The target is a HeH/LEM domain-containing protein from Bacillales: MPFNVVLAKNAKVNGKRYKSGQTAENVSDELFEELEERGLVTSHEAVENNDDKLPDYKKITADQIKEQLAKLEIDFEGVADKKDLYALLEEALKKEGE

The starting binder is an antibody Fv: VH: QVQLQQPGAELVKPGASVKLSCKASGYTFTKHLMHWVKQRPGRGLEWIGRIDPKNGKTKYNEKFKSKATLTVDKPSSTAYMQLSSLTSEDSAVYYCARMYGFSVTGGQYWGQGTTLTVSS VL: QAVVTQESALTTSPGETVTLTCRSSTGAVNLLMAVNWVQEKPDHLFTGLIGGTDKRYPGVPARFSGSLIGDKAALTITGAQTEDEAIYFCALRDGRDWVFGGGTKLTVL

This is the structural model for those sequences.
Amino acid sequence: MPFNVVLAKNAKVNGKRYKSGQTAENVSDELFEELEERGLVTSHEAVENNDDKLPDYKKITADQIKEQLAKLEIDFEGVADKKDLYALLEEALKKEGE
Amino acid sequence: QVQLQQPGAELVKPGASVKLSCKASGYTFTKHLMHWVKQRPGRGLEWIGRIDPKNGKTKYNEKFKSKATLTVDKPSSTAYMQLSSLTSEDSAVYYCARMYGFSVTGGQYWGQGTTLTVSS
Amino acid sequence: QAVVTQESALTTSPGETVTLTCRSSTGAVNLLMAVNWVQEKPDHLFTGLIGGTDKRYPGVPARFSGSLIGDKAALTITGAQTEDEAIYFCALRDGRDWVFGGGTKLTVL
């Protein structure tokens, strides 16, 4: 499982130069162990394949999406297509996680 | 390796304020929401709110809007919850938690909780 | 705000299959409510089991599964073990808020 790694010192990771405090993304397990052994890791996080991602729109109904948009106080007047409602909900939830 | 460290107990007098801490380690503090949860015996769990450490944006359960204030200190990777105008109803165990709703790959992590006792 | 209702207590035996349910006062539970199941053991040890209604968190034993059954969310423990004796909370997303159920105390005898 790859890692996002905050570097403790200036280092070159996967051919790219980083300064202390910068994050090297998608570091492999083997490289992470090497960086950790060399004392170059301040912190790390396992790379997750998705953030807080909505279910497939095919598994939910337009009415369920509208109910959530209403609870979020998001105006969907004039938006009829389920894919458009889903995109609106997806954007609203991304702003909450930003 | 992800850890959320909370003090075990706080004792305060009614009418005072308290600031509870949650020190995060083992992950990038600014990339994940931090949630706060109240637990009283026989009353289950109540979600208080959450904060985005990246920008300080908060969302509160309406019940707690006038009671709780969530903040972060990015340099120390520490989240805080201030509780004001304390009464006996505020005596509880308070948890910080890193959680997602839909996604599971990042995991879900809870602090051990701080037992707050409001006593005259 | 939604009221989330769970069984107060359930009793099972080692090896049995048990299902805990989670109901919302606002209507049928659906995937957009992002149901989470959390286990509490003594002393205040919380472990996330299920997120996104039906997905296990990393490291959670395969005997735990989440689903929707009728209008409710469900946590099923297939082949309960004595260490599964705990309190189980469901949490539902209600707009921007999270709402927890009252918790189910599961006894394994």
């Amino acid at each position: 499982m790859p890692f996002n790694v905050v570097l403790a010192k200036n280092a070159k990771v996967n051919g790219k130069r980083y300064k202390s405090g910068q994050t090297a993304e998608n570091v492999s397990d083997e490289l992470f162990e090497e960086l950790e052994e060399r004392g170059l890791v301040t912190s790390h996080e396992a790379v997750e394949n998705n953030d807080d991602k909505l279910p497939d729109y095919k598994k939910i109904t337009a009415d369920q999406i509208k109910e959530q948009l209403a609870k979020l106080e998001i105006d969907f007047e004039g938006v009829a297509d389920k894919k458009d409602l889903y995109a609106l909900l997806e954007e609203a939830l991304k702003k909450e996680g930003e | 390796q992800v850890q959320l460290q909370q003090p075990g107990a706080e004792l305060v007098k009614p009418g005072a304020s308290v600031k509870l801490s949650c020190k995060a380690s083992g992950y990038t503090f600014t990339k994940h929401l931090m949630h706060w949860v109240k637990q009283r015996p026989g009353r289950g769990l109540e979600w208080i709110g959450r904060i985005d450490p990246k920008n300080g944006k908060t969302k509160y359960n309406e019940k707690f809007k006038s009671k709780a204030t969530l903040t972060v200190d990015k340099p120390s990777s520490t989240a805080y919850m201030q509780l004001s105008s304390l009464t006996s109803e505020d005596s509880a165990v308070y948890y910080c938690a890193r959680m997602y709703g839909f996604s599971v790959t990042g995991g879900q992590y809870w602090g051990q909780g701080t037992t707050l006792t409001v006593s005259s | 705000q939604a009221v989330v209702t769970q069984e107060s207590a359930l009793t099972t035996s080692p090896g049995e299959t048990v299902t805990l349910t989670c109901r919302s006062s606002t209507g049928a539970v659906n995937l957009l409510m992002a149901v989470n199941w959390v286990q509490e053991k003594p002393d205040h040890l919380f472990t996330g089991l299920i997120g996104g209604t039906d997905k296990r968190y990393p490291g959670v034993p395969a005997r735990f599964s989440g689903s929707l059954i009728g209008d409710k969310a469900a946590l099923t423990i297939t082949g309960a073990q004595t260490e599964d004796e705990a309190i189980y909370f469901c949490a539902l997303r209600d707009g921007r808020d999270w709402v927890f159920g009252g918790g189910t105390k599961l006894t394994v005898l």

The site combines an acidic loop around target D52, a hydrophobic patch including P55, I60 and L89, and the acidic C-terminus. Numbering is sequential along each chain; binder residues carry VH or VL, and unprefixed residues belong to the target. All structures and outcomes are model predictions, untested by experiment.

## VH R50H and VL R93S

VH R50 hydrogen-bonds to the E96 backbone, while VL R93 grazes Q68 and L93. The model says that substituting both greatly weakens the interface. Neither new residue holds a steady contact, and the pose shifts, breaking the salt bridge from VL D94 to K71. Removing two positive charges probably suits this acidic surface poorly.

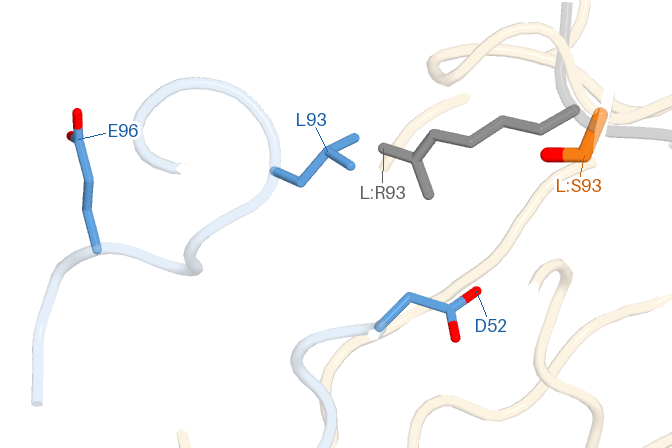
VL R93S near target D52, L93 and E96, with the old side chain gray, the new one orange and target residues blue. In every panel, a dashed line is a polar contact in that particular model; some don't hold up in repeat predictions, and the text doesn't count them.

## VH F102P and VL R96S

VH F102 lies against D52 through P55, its backbone bonding to D52; VL R96 contacts L72 and pairs with E96. The predicted outcome is a large loss of affinity. No reliable pose emerges. Proline lacks an amide hydrogen and serine has little reach, so either could be responsible.

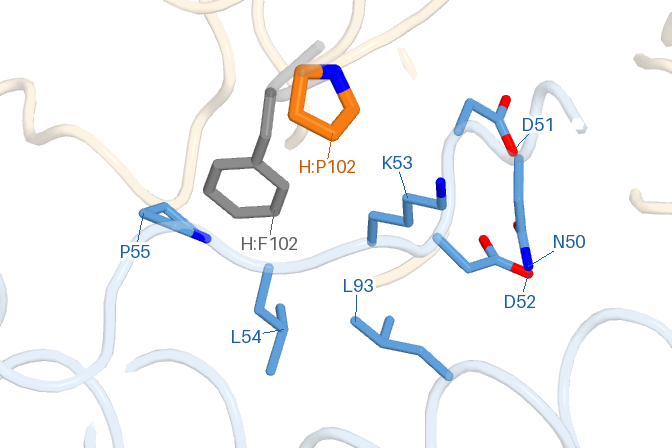
VH F102P beside target N50 through P55 and L93.

## VH G106A

VH G106, in CDR-H3, has no stable target contact. Alanine is predicted to improve affinity, and this variant becomes the current lead. The alanine makes no steady contact either, but the pose shifts: VH Y100 and VH G101 leave D52 for G97 and E98, respectively, and VH R50 forms a salt bridge with E96. Alanine may act indirectly by restricting the loop's flexibility.

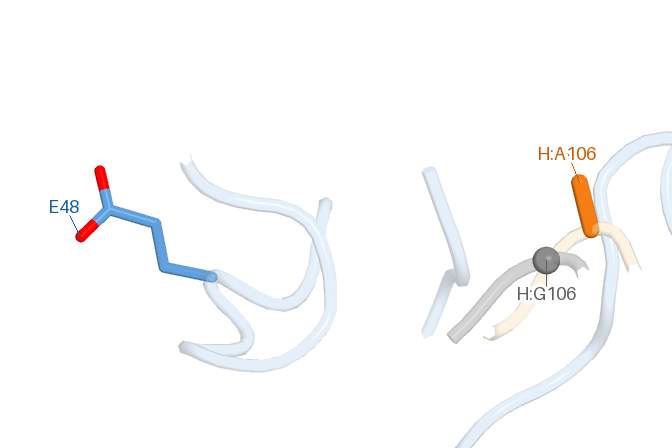
VH G106A with target E48.

## VH H32N and VL L31E

In the current lead, VH H32 brushes E30 and VL L31 rests on P55, K59 and I60. Calculations indicate that the pair disfavors complex formation. The asparagine bonds to E48 and the glutamate keeps leucine's partners, but CDR-H3 loses contacts with L93, G97 and E98. A carboxylate beside nonpolar P55 and I60 may be costly.

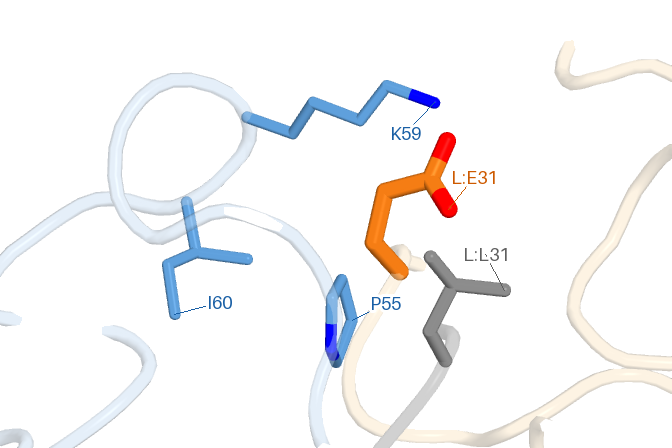
VL L31E against target P55, K59 and I60.

## VL L32P and VL K55Y

VL L32 nestles among P55, I60, Q64, I65, Q68 and L89. VL K55 touches D51 and bonds to the N50 and K53 backbones. With both replaced, predicted affinity falls sharply. The model finds no dependable pose. Proline may distort CDR-L1, while tyrosine removes a charge suited to the acidic loop.

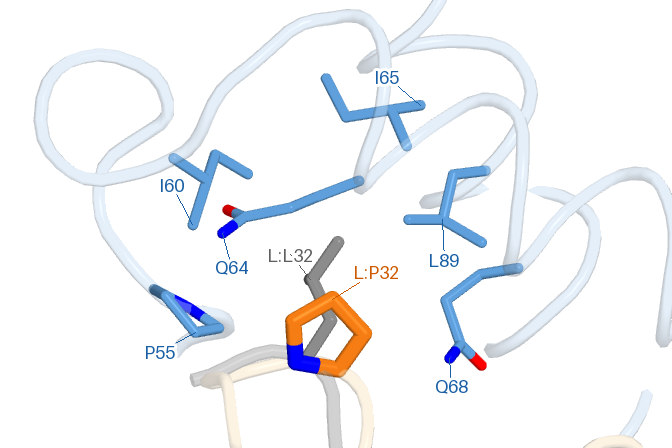
VL L32P overlaid on the current lead's pose, with target P55, I60, Q64, I65, Q68 and L89.

## VH V104K and VL L31V

VH V104 packs against D51 and shares a backbone hydrogen bond with it; VL L31 spans P55, K59 and I60. The modelled interface becomes much weaker. The lysine finds no lasting partner despite the nearby acids, the valine touches only P55, and the pose moves. Valine is probably too short to cover leucine's patch.

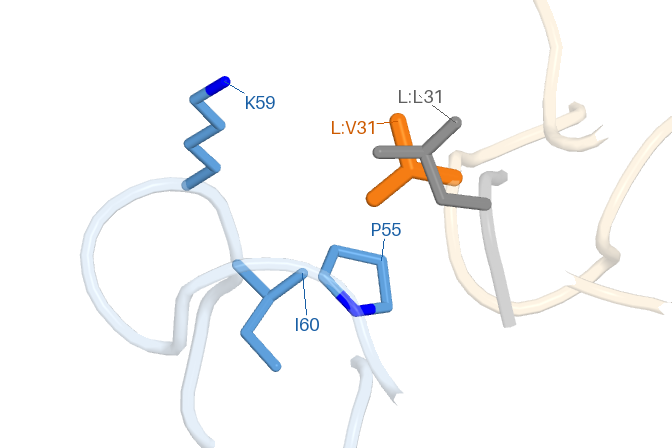
VL L31V beside target P55, K59 and I60.

## VH V104I

The same D51-contacting valine now changes alone. The prediction is essentially unchanged affinity, so the current lead stays. Isoleucine still packs against D51 and makes a backbone bond to D52, although neighboring residues lose contacts with L93 and D52. Its similar branched shape plausibly explains the tolerance.

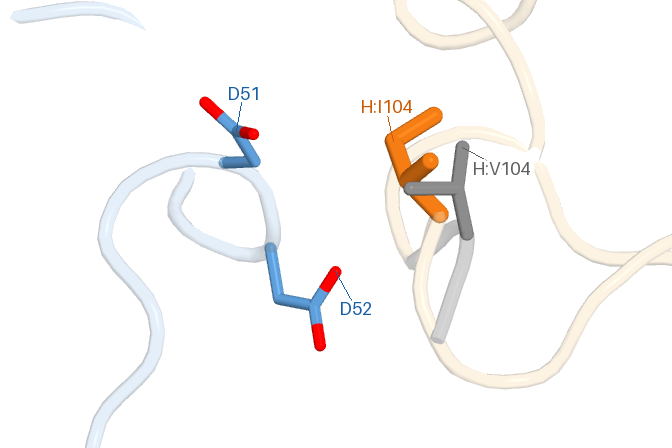
VH V104I with target D51 and D52.

## VL M33L and VL R96Y

VL M33 only skims Q68, whereas VL R96 packs against L72 and E96, bonding to the former's backbone and forming a salt bridge with the latter. Together the substitutions improve predicted affinity, and both enter the current lead. The leucine remains peripheral. The tyrosine gives up the salt bridge but keeps the other contacts and adds E73. Elsewhere, VH L33 meets E96 and VH S103 bonds to E98. Broader aromatic packing may help, though neither substitution is tested alone.

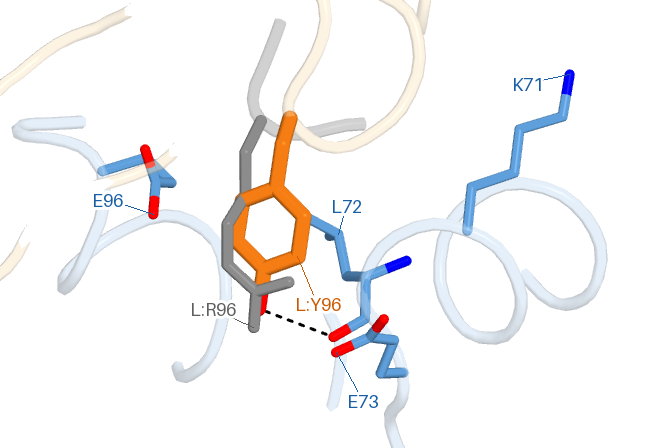
VL R96Y among target K71, L72, E73 and E96.

## VL N30L and VL L32N

VL N30 leans on Q64, and VL L32 fills the hydrophobic patch. Calculations indicate that exchanging their side chains strongly disfavors the complex. No convincing pose remains. Placing a polar amide against I60, I65 and L89 is a likely cause, though the new leucine may contribute.

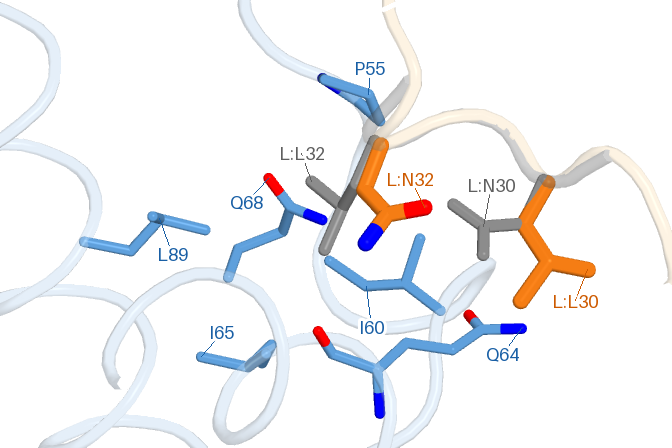
VL N30L and VL L32N overlaid on the current lead's pose, with target P55, I60, Q64, I65, Q68 and L89.

## VH T28L and VH Y100F

VH T28 hydrogen-bonds to E33, and VH Y100 lies over G97 and E98. With both substitutions, predicted affinity holds about level, and neither is kept. The leucine just grazes E30, and the phenylalanine touches tyrosine's partners only lightly. Both hydroxyl groups therefore appear dispensable.

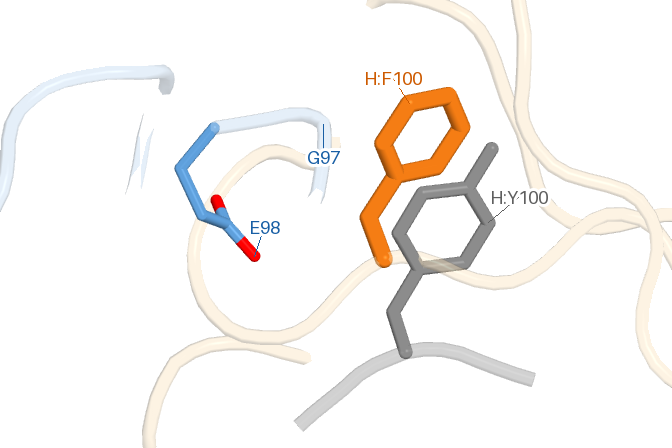
VH Y100F near target G97 and E98.

## VH Y100P

Here proline alone replaces the ring lying over G97 and E98. The model predicts a far weaker interface. Proline makes no steady contact, and VH G101 and VH F102 lose their backbone bonds to E98. Since phenylalanine is tolerated, the damage probably reflects losing the aromatic ring or constraining the backbone.

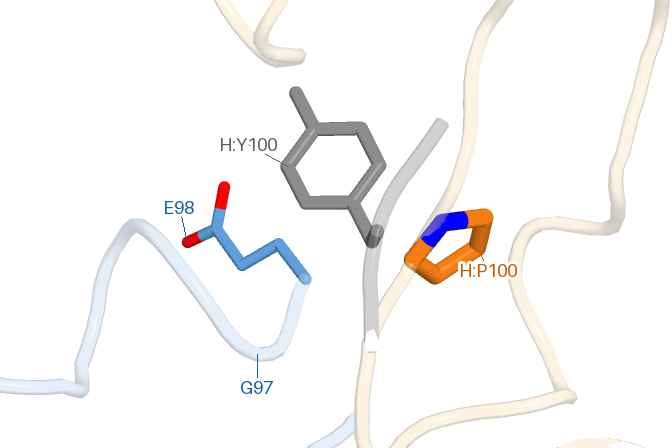
VH Y100P near target G97 and E98.

## VH F102N and VL R93K

VH F102 now contacts L54, P55, L93 and E98, and VL R93 forms a salt bridge with E98. The expected result is a large drop in affinity. In a shifted pose, the asparagine bonds to D52 and K53, the lysine pairs with D52 and E96, and VH R50 loses its salt bridge. The new polar contacts apparently cannot replace hydrophobic packing.

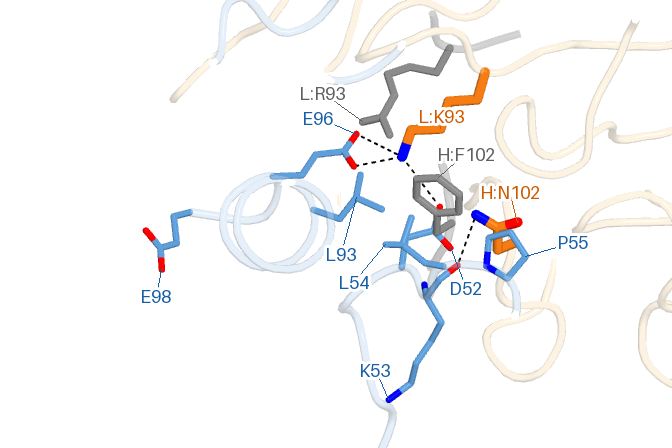
VH F102N and VL R93K with target D52 through P55, L93, E96 and E98.

## VH R50G and VH F102Y

VH R50 pairs with E96, while VH F102 lies between L54, P55, L93 and E98. These substitutions weaken predicted affinity. Glycine makes no stable contact, and tyrosine lies along D52 through P55, without L93 or E98. Both the lost charge and the ring's altered contacts could matter.

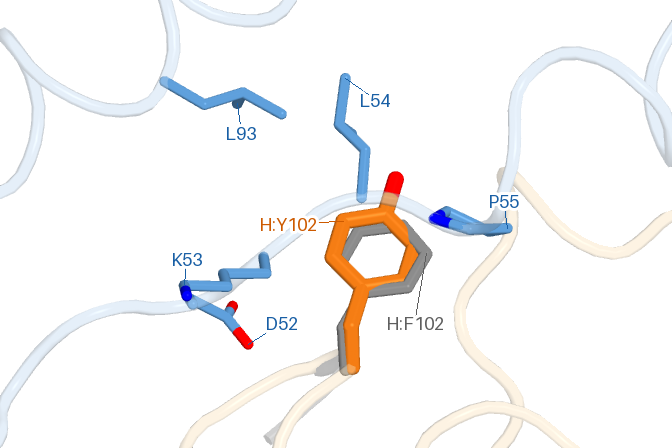
VH F102Y with target D52 through P55 and L93, the current lead overlaid on the variant's pose.

## VL L31F and VL L33F

VL L31 covers P55, K59 and I60; VL L33 is in slight contact with Q68. By calculation, the two phenylalanines strongly disfavor complex formation. The first loses I60, the second merely skims Q68 and K71, and the pose shifts, costing VH contacts with E96 and E98. The rings may be too bulky for CDR-L1.

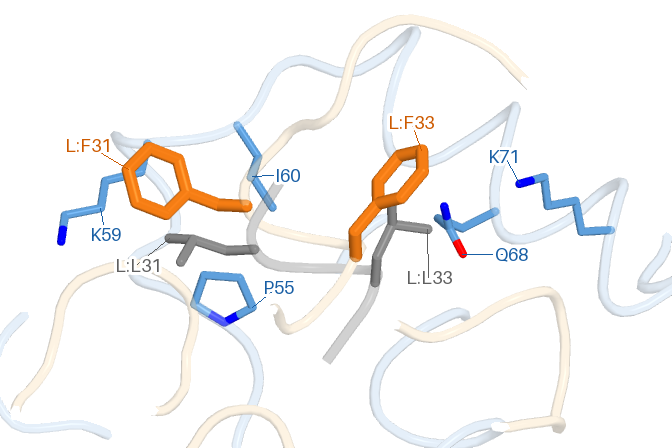
VL L31F and VL L33F with target P55, K59, I60, Q68 and K71.

## VL N30F and VL K55R

VL N30 touches Q64, and VL K55 engages N50, D51 and K53. When both are replaced, modelled affinity falls steeply. Phenylalanine has no steady partner. Arginine gains a salt bridge with D51 but loses the K53 bond, and VH S103 moves from D52 to D51. Preserving charge may not preserve the loop's fit, although the two effects cannot be separated.

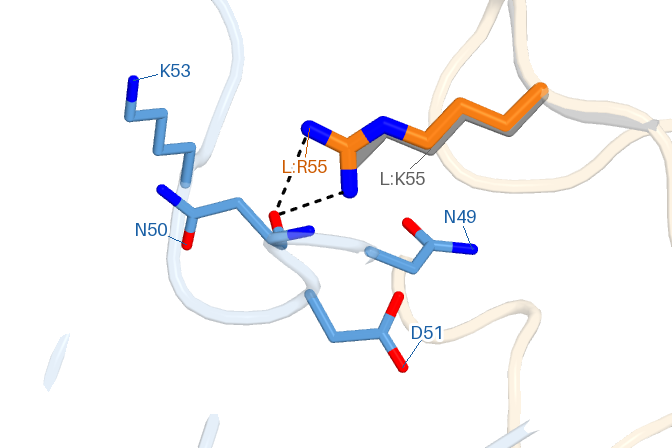
VL K55R with target N49, N50, D51 and K53, the current lead overlaid on the variant's pose.

## VH F102Y and VL D94T

VH F102 contacts L54, P55, L93 and E98; VL D94 bonds to Q68 and pairs with K71. The model says this combination weakens the interface. Tyrosine again loses L93 and E98, threonine only packs against K71, and the pose shifts. The added hydroxyl may suit the nonpolar surroundings poorly, but the missing salt bridge is also a plausible cause.

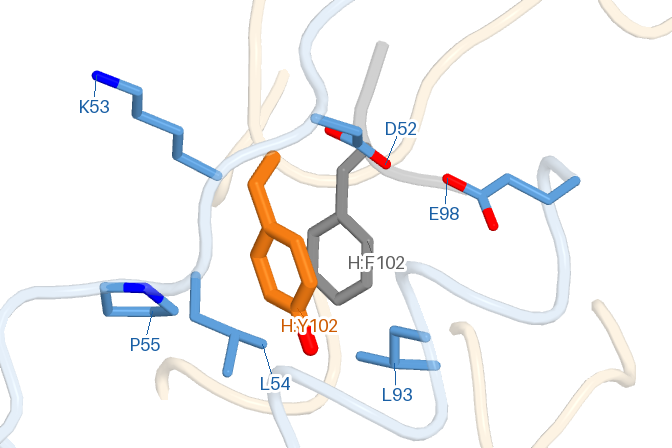
VH F102Y with target D52 through P55, L93 and E98.

## What the predictions favor

The best design carries VH G106A, VL M33L and VL R96Y, and is predicted to bind better than the start, with a confidently modelled interface: VH: QVQLQQPGAELVKPGASVKLSCKASGYTFTKHLMHWVKQRPGRGLEWIGRIDPKNGKTKYNEKFKSKATLTVDKPSSTAYMQLSSLTSEDSAVYYCARMYGFSVTAGQYWGQGTTLTVSS VL: QAVVTQESALTTSPGETVTLTCRSSTGAVNLLLAVNWVQEKPDHLFTGLIGGTDKRYPGVPARFSGSLIGDKAALTITGAQTEDEAIYFCALRDGYDWVFGGGTKLTVL

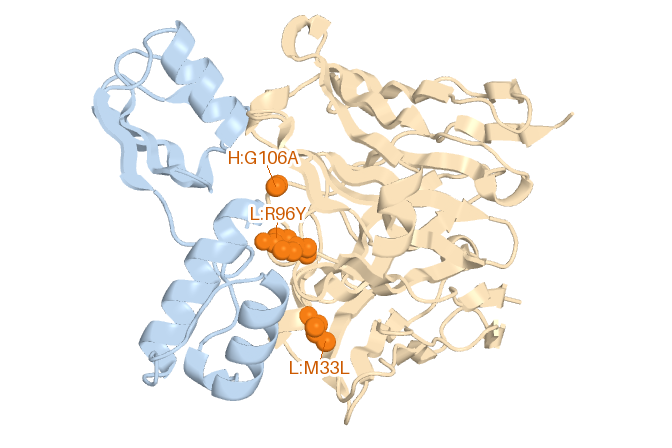
The final complex, with the target pale blue, the binder pale orange and side chains that differ from the start as orange spheres.

The predictions favor leucines at VL L31 and VL L32 on the patch around P55 and I60, and phenylalanine at VH F102 against L54, P55 and L93. An aromatic residue suits VH Y100, a branched aliphatic one VH V104, and tyrosine VL Y96. Alanine at VH A106 helps without steadily touching the target.

Around this core, they favor complementary charges: VH R50 at E96, VL R93 at E98, VL K55 at the acidic loop and VL D94 at K71. Most of these preferences rest on paired substitutions and remain inferences. They argue against prolines in the contacting loops, polar or resized replacements for the CDR-L1 leucines, and trading hydrophobic packing for extra polar contacts.